# A minibinder against a Solirubrobacterales amidase

The target is an N-acetylmuramoyl-L-alanine amidase from Solirubrobacterales, a type of enzyme that cleaves bacterial peptidoglycan.

Target sequence: MSLTATVAAAGLAIAGAAAAPGAERPPIHWDPIPYDARRRADMRAYSRRHYGLDRAALRDPKVIVEHVAVASSYRAVRNTFVPNVADPELREKPGVCSHFVVDGAGRIHQLVPLRLMCRHTVGLNYTAIGIEHTGFRDGDVLGNARQLRASLRLTAWLRAREGITLRDVIGHNESLSSPYHRERVARLRRQTHGDFRASSMRVYRRALTALERGG

Our starting binder has 91 residues: MDERVRRVIEEIRRSPNVEEVLARYSDDPELLRQVLMRLPYDDMRRVAAAFEKEGGQVVRHGGQVYLRPPESPRGNDELAEVFRRFRRFRR

On the target, the site takes in a strand around V70, a helix around A76 and N79, and loops carrying P88, F136 and H193. The binder meets it with its fourth helix and a β-hairpin. All structures and outcomes here are model predictions, not experimental results. Each mutant is made from, and compared with, the working design, meaning the best so far.

## The hairpin and its turn

We look first at Q64S, and the predicted call is much stronger binding. On the binder's second strand, glutamine lay against target P88 and E89. Serine keeps P88 and hydrogen-bonds to the E89 backbone. The backbone of binder G63 also bonds to E89, while that of G62 lets go of target H193. The shorter side chain probably lets the turn settle against the E89 loop. This becomes the working design.

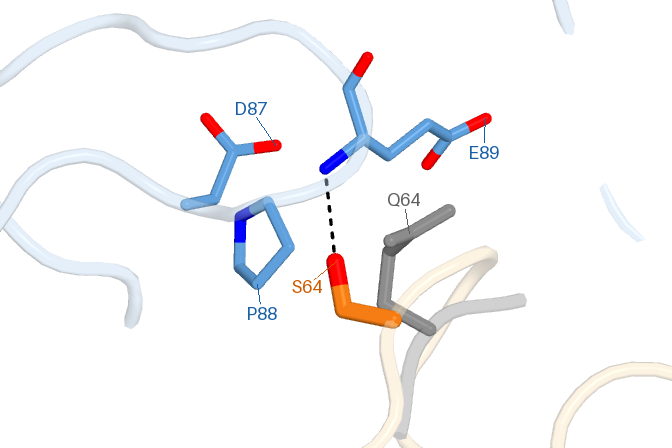
Q64S beside target D87, P88 and E89, with the old side chain gray, the new one orange and target residues blue. Each close-up shows one of several predicted models, with close polar atoms joined by dashes; the text goes by what most predictions agree on, which may be fewer bonds.

According to the structural model, Q57M with V58I decreases binding. On the first strand, methionine touches target R75, A76 and N79 but cannot make glutamine's hydrogen bond to N79, and isoleucine remains peripheral. The salt bridge from binder D42 to target R137 also disappears. The lost polar contacts may be the cost, and we keep neither substitution.

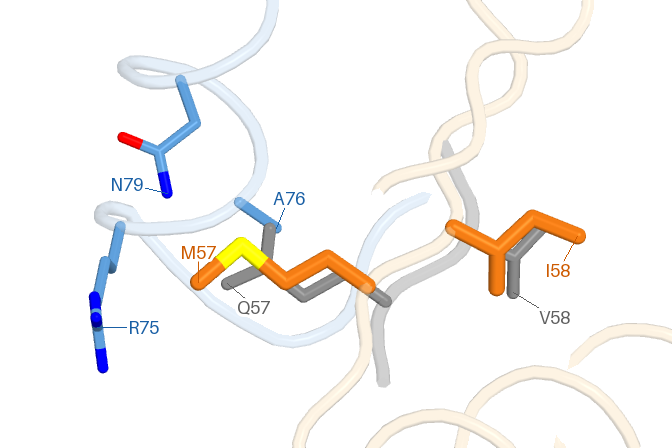
Q57M and V58I with target R75, A76 and N79.

Under S64Q, Y66F and P73K, predicted binding is worse. The restored glutamine bonds to target D87 and the E89 backbone, but binder G63 loses its bond to E89, consistent with the turn preferring serine. F66 keeps target T80 and P88 and adds V96, while loop position 73 has no lasting contact either way. The working design stands.

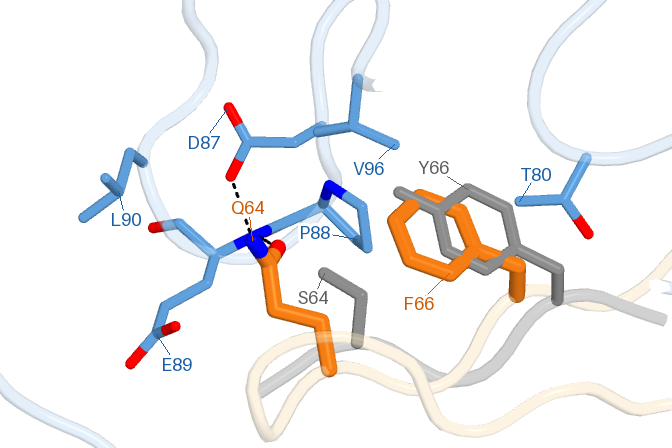
S64Q and Y66F with target T80, D87, P88, E89, L90 and V96.

For G62E, the prediction is far weaker binding. This turn glycine only grazed target E89 and H193, yet with glutamate the model cannot place the binder reliably. A long, acidic side chain may be hard to fit among the target's histidines and D195, so we discard it.

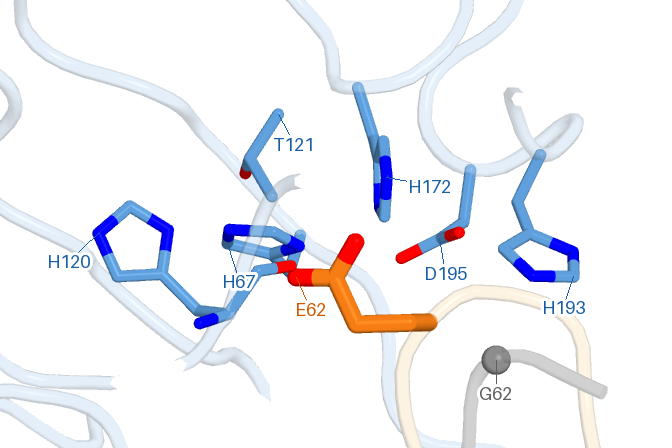
G62E laid onto the earlier pose, with target H67, H120, T121, H172, H193 and D195.

## Helix 4 and the surrounding positions

In the model, Y41G with R68N increases binding. The tyrosine in helix 4 covered target V70, F136 and R137, whereas glycine just brushes F136. On the second strand, N68 lightly touches target A76, N79 and T80, where arginine grazed only N79. These contacts do not readily explain the gain, and both substitutions go forward together.

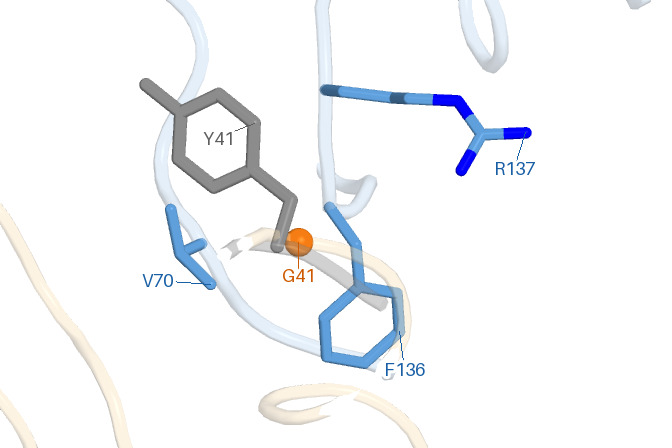
Y41G with target V70, F136 and R137.

With A48S, computed binding is essentially unaffected. Both side chains rest against target F136 from helix 4, and the hydroxyl finds no new partner. We keep alanine for now.

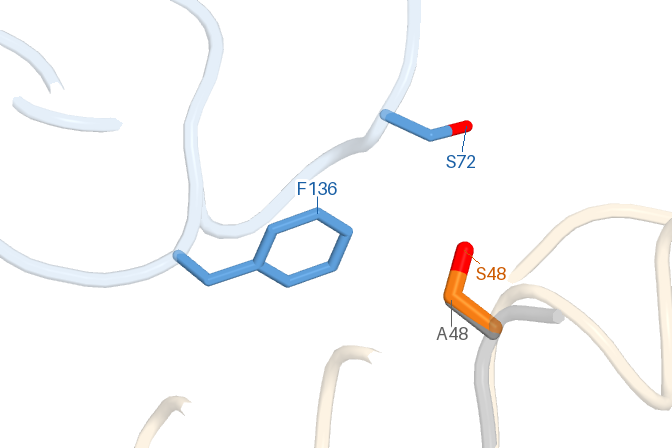
A48S with target S72 and F136.

Next come R33Y, E52D and G62S, predicted to enhance binding. Y33 in helix 3 just reaches target P88, which arginine did not, and D52 in helix 4 preserves the hydrogen bond to target S72. S62 sits against target H193, which glycine only skimmed, suggesting room for a small side chain where glutamate fared badly. We cannot divide the credit, and all three are kept.

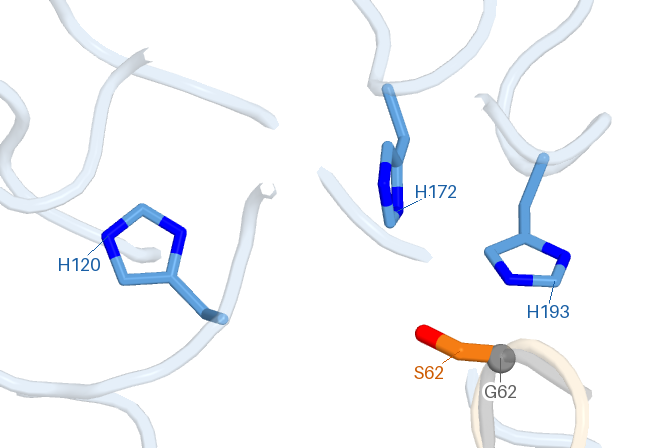
G62S with target H120, H172 and H193.

The model has M37L, A48S and L67V increasing binding. Positions 37 in helix 3 and 67 in the second strand make no lasting target contact before or after, and S48 still meets F136. The new contacts are in the loop after the hairpin, where the P70 backbone bonds to target N79 and P73 lies against N79 and V82. Since A48S alone was neutral earlier, an indirect adjustment of the binder's fold is plausible. All three join the working design.

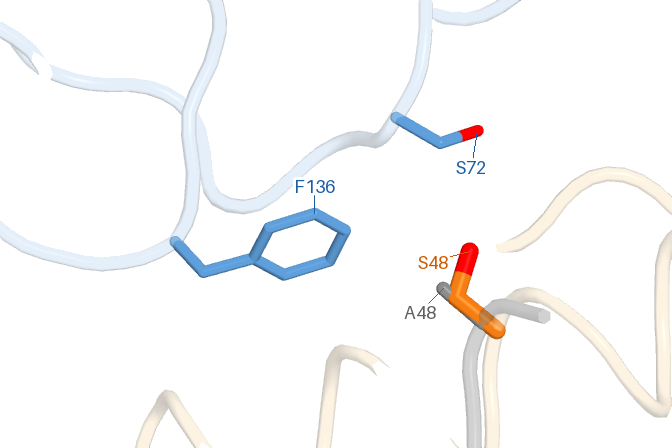
A48S alongside target S72 and F136.

## The strands and adjoining loops

Under R60E, P70L and P73R, predicted binding is far worse. E60 keeps the first strand's backbone pairing with target V70, but L70 loses the bond to N79, and R73 leaves N79 and V82 to graze V85. In the turn, S62 trades target H193 for the H120 backbone, and G63 releases E89. Removing both prolines may loosen the loop, though the charge reversal could also matter. None is kept.

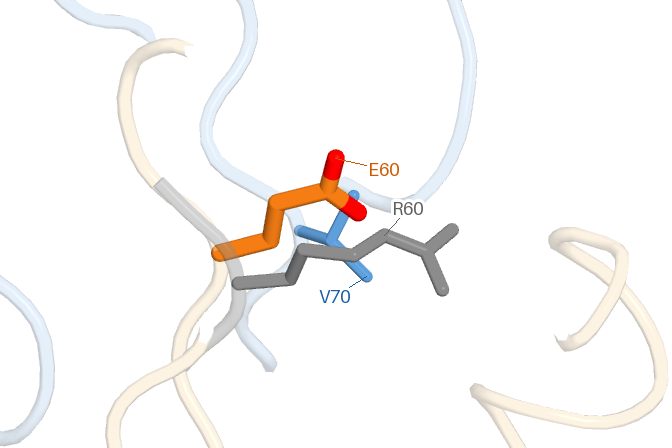
R60E with target V70.

For V58L, S64D and Y66W, the predicted call is much weaker binding. No reliable complex emerges, so we have no new contacts to read. Aspartate would bring negative charge near target D87 and E89, and tryptophan could crowd T80 and P88, where tyrosine lay. Position 58 was only marginally involved. We drop all three.

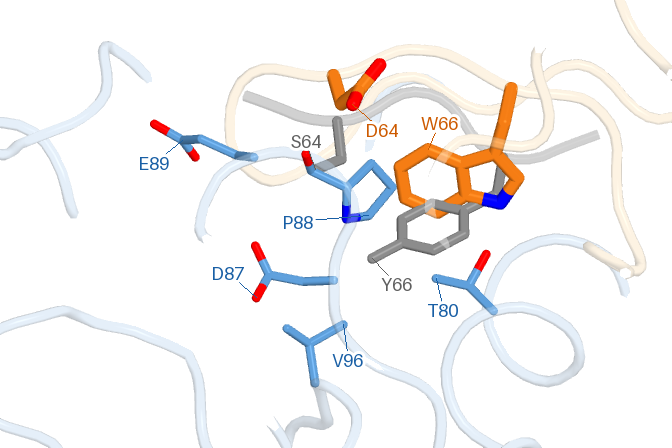
Y66W and S64D with target T80, D87, P88, E89 and V96.

According to the model, Y33L, S48N and P70V leave binding about the same. L33 loses a faint touch on target P88, N48 adds S72 to its F136 contact, and valine at 70 preserves the backbone bond to N79, so that bond does not require proline. Binder Q57 gains a bond to the target A76 backbone while P73 loses V82. These changes may offset each other, and the working design stays.

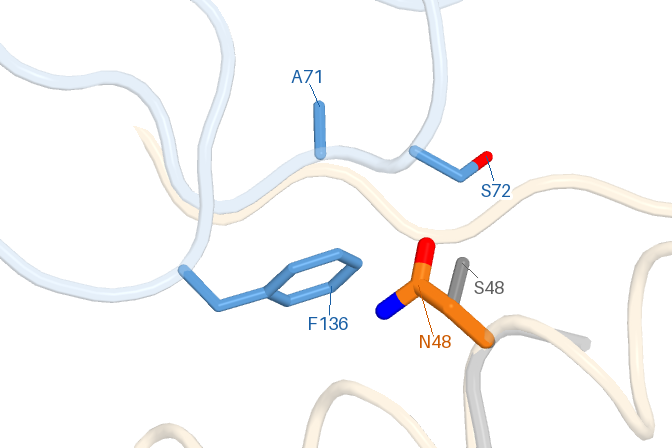
S48N with target A71, S72 and F136.

With V59T, G63H and P70N, computed binding is worse. Valine sat against target A71 and A76; threonine keeps A71 and hydrogen-bonds to T80 and the A76 backbone. Binder Y33 also engages target P88 and E89. However, H63 touches target D87 and L90 instead of bonding to E89, S64 loses its E89 bond, S62 leaves H193, and N70 loses the bond to N79. The new hydrogen bonds apparently do not repay these losses, so we move on without them.

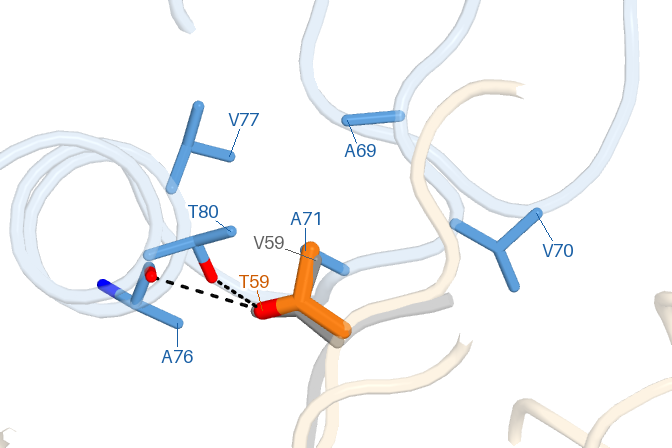
V59T with target A69, V70, A71, A76, V77 and T80.

## The F136 patch and the hairpin's contacts

Turning to M44Y, the prediction is far weaker binding. Both residues reach from helix 4 to target V70 and F136, but the mutant loses the bond from binder P70 to target N79. Flexible methionine may fit this hydrophobic patch in a way that a rigid ring cannot without shifting the binder. Methionine stays.

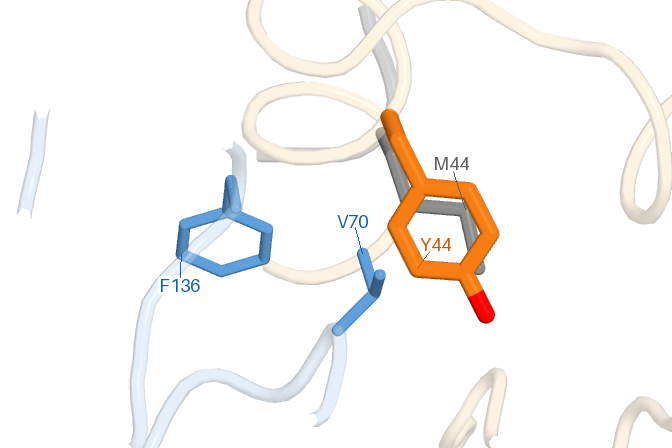
M44Y with target V70 and F136.

In the model, R45F, G63K and S64W sharply decrease binding. F45 retains target F136 but gives up arginine's salt bridge to D140. K63 forms a salt bridge with target E89, and W64 spreads over D87, P88, E89 and V96, but the turn's earlier bonds to E89 are replaced. Extra bulk in the turn and the lost D140 pairing are both plausible causes. None goes forward.

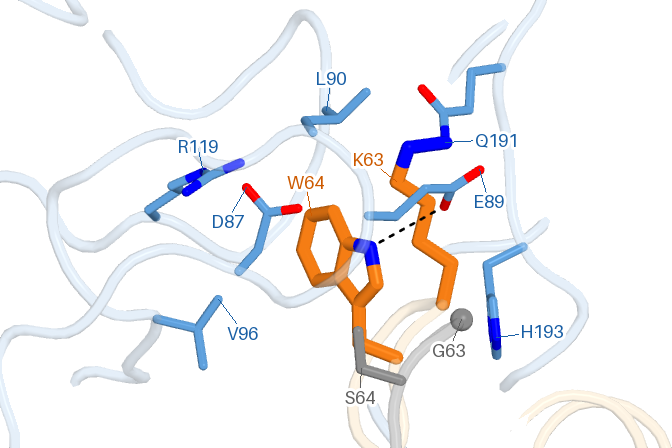
S64W and G63K with target D87, E89, L90, V96, R119, Q191 and H193.

Under Q57F, predicted binding is worse. The ring touches target A76 and N79 but, like methionine earlier, cannot hydrogen-bond to N79. Binder P70 loses its N79 bond too, and M44 slips off target F136. This isolated substitution suggests that the glutamine amide helps seat the binder, so we retain it.

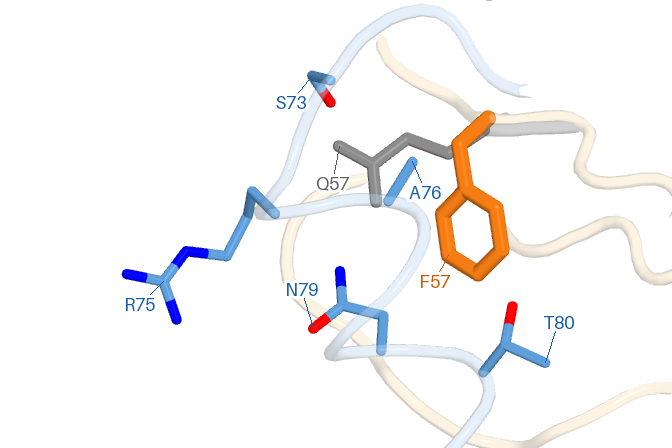
Q57F with target S73, R75, A76, N79 and T80.

For Y33I, M44Q and Q57K, the predicted call is much weaker binding. The model finds no dependable placement. Position 33 had little contact to lose, but glutamine at 44 would bring a polar group to target V70 and F136, and lysine at 57 would replace N79's partner with a positive charge near R75. We discard the set.

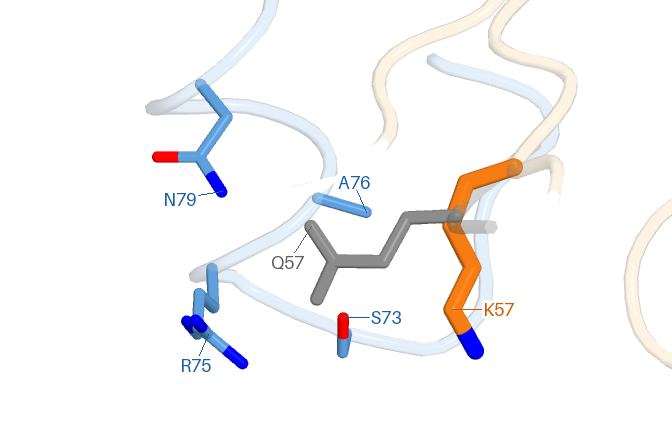
Q57K with target S73, R75, A76 and N79.

According to the model, V58D, R60H and Y66Q greatly decrease binding. The binder adopts a different pose, in which the formerly peripheral position 58 forms a salt bridge with target R75. H60 no longer pairs with target V70, and Q66 lacks tyrosine's contacts with T80 and P88. The new bridge seems a poor exchange for the hairpin's footing, and the working design stands.

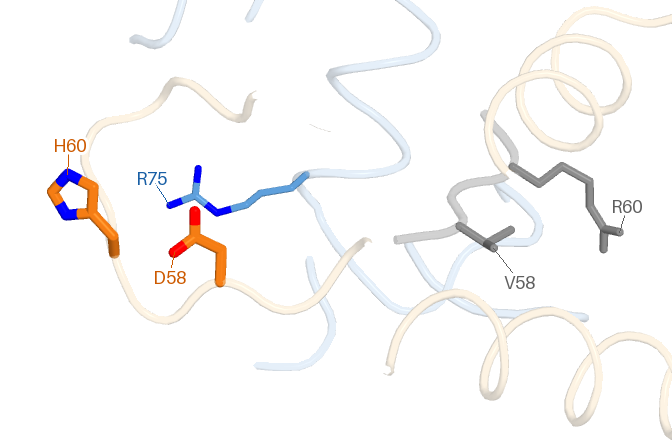
V58D and R60H near target R75, with the old binder laid onto the new pose.

With D42E, M44V and V65E, computed binding is far worse. There is no trustworthy complex to inspect. D42 formed the salt bridge to target R137, which a longer acid might misalign, and valine may be too short to span V70 and F136. V65, which brushed target P88, becomes another charge near an acidic loop. None is kept.

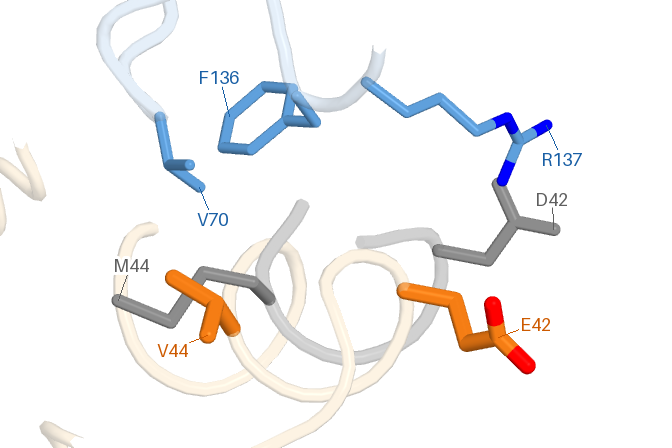
M44V and D42E with target V70, F136 and R137.

## What this target wants

The best design carries R33Y, M37L, Y41G, A48S, E52D, G62S, Q64S, L67V and R68N. It has a confidently modelled interface and is predicted to bind far better than the start.

Final sequence: MDERVRRVIEEIRRSPNVEEVLARYSDDPELLYQVLLRLPGDDMRRVSAAFDKEGGQVVRHSGSVYVNPPESPRGNDELAEVFRRFRRFRR

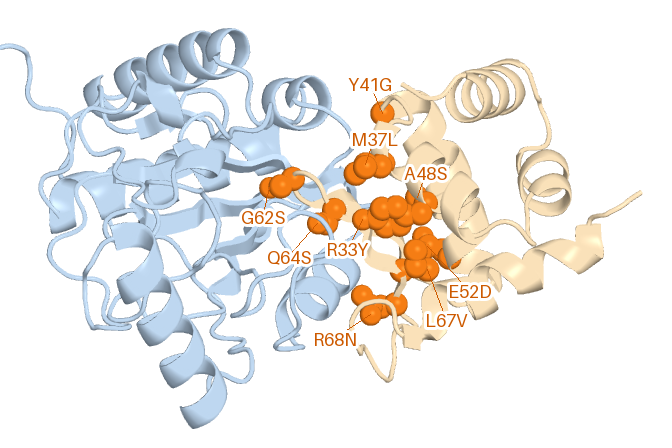
The final complex, with the target pale blue, the binder pale orange and side chains that differ from the start as orange spheres.

The predictions favor a hairpin that pairs its backbone with target V70 through binder R60, with hydrophobic V59 against A71 and A76, and aromatic H61 and Y66 against F81/V96 and T80/P88, respectively. Its turn does best with small residues: S62 against target H193, and G63 and S64 bonding to E89. Target N79 favors a hydrogen-bonding amide at binder position 57, together with the backbone at 70.

On helix 4, the predictions favor methionine at 44 over target V70 and F136, with D42, R45 and D52 supplying polar partners for target R137, D140 and S72. Position 48 tolerates alanine or serine, and position 41 need not be large.

They argue against bulky or acidic residues in the turn, hydrophobic replacements for Q57, and replacing M44. The evidence is most direct for Q64S, G62E, M44Y and Q57F, each tested alone; most other preferences are inferred from grouped substitutions and the final contacts.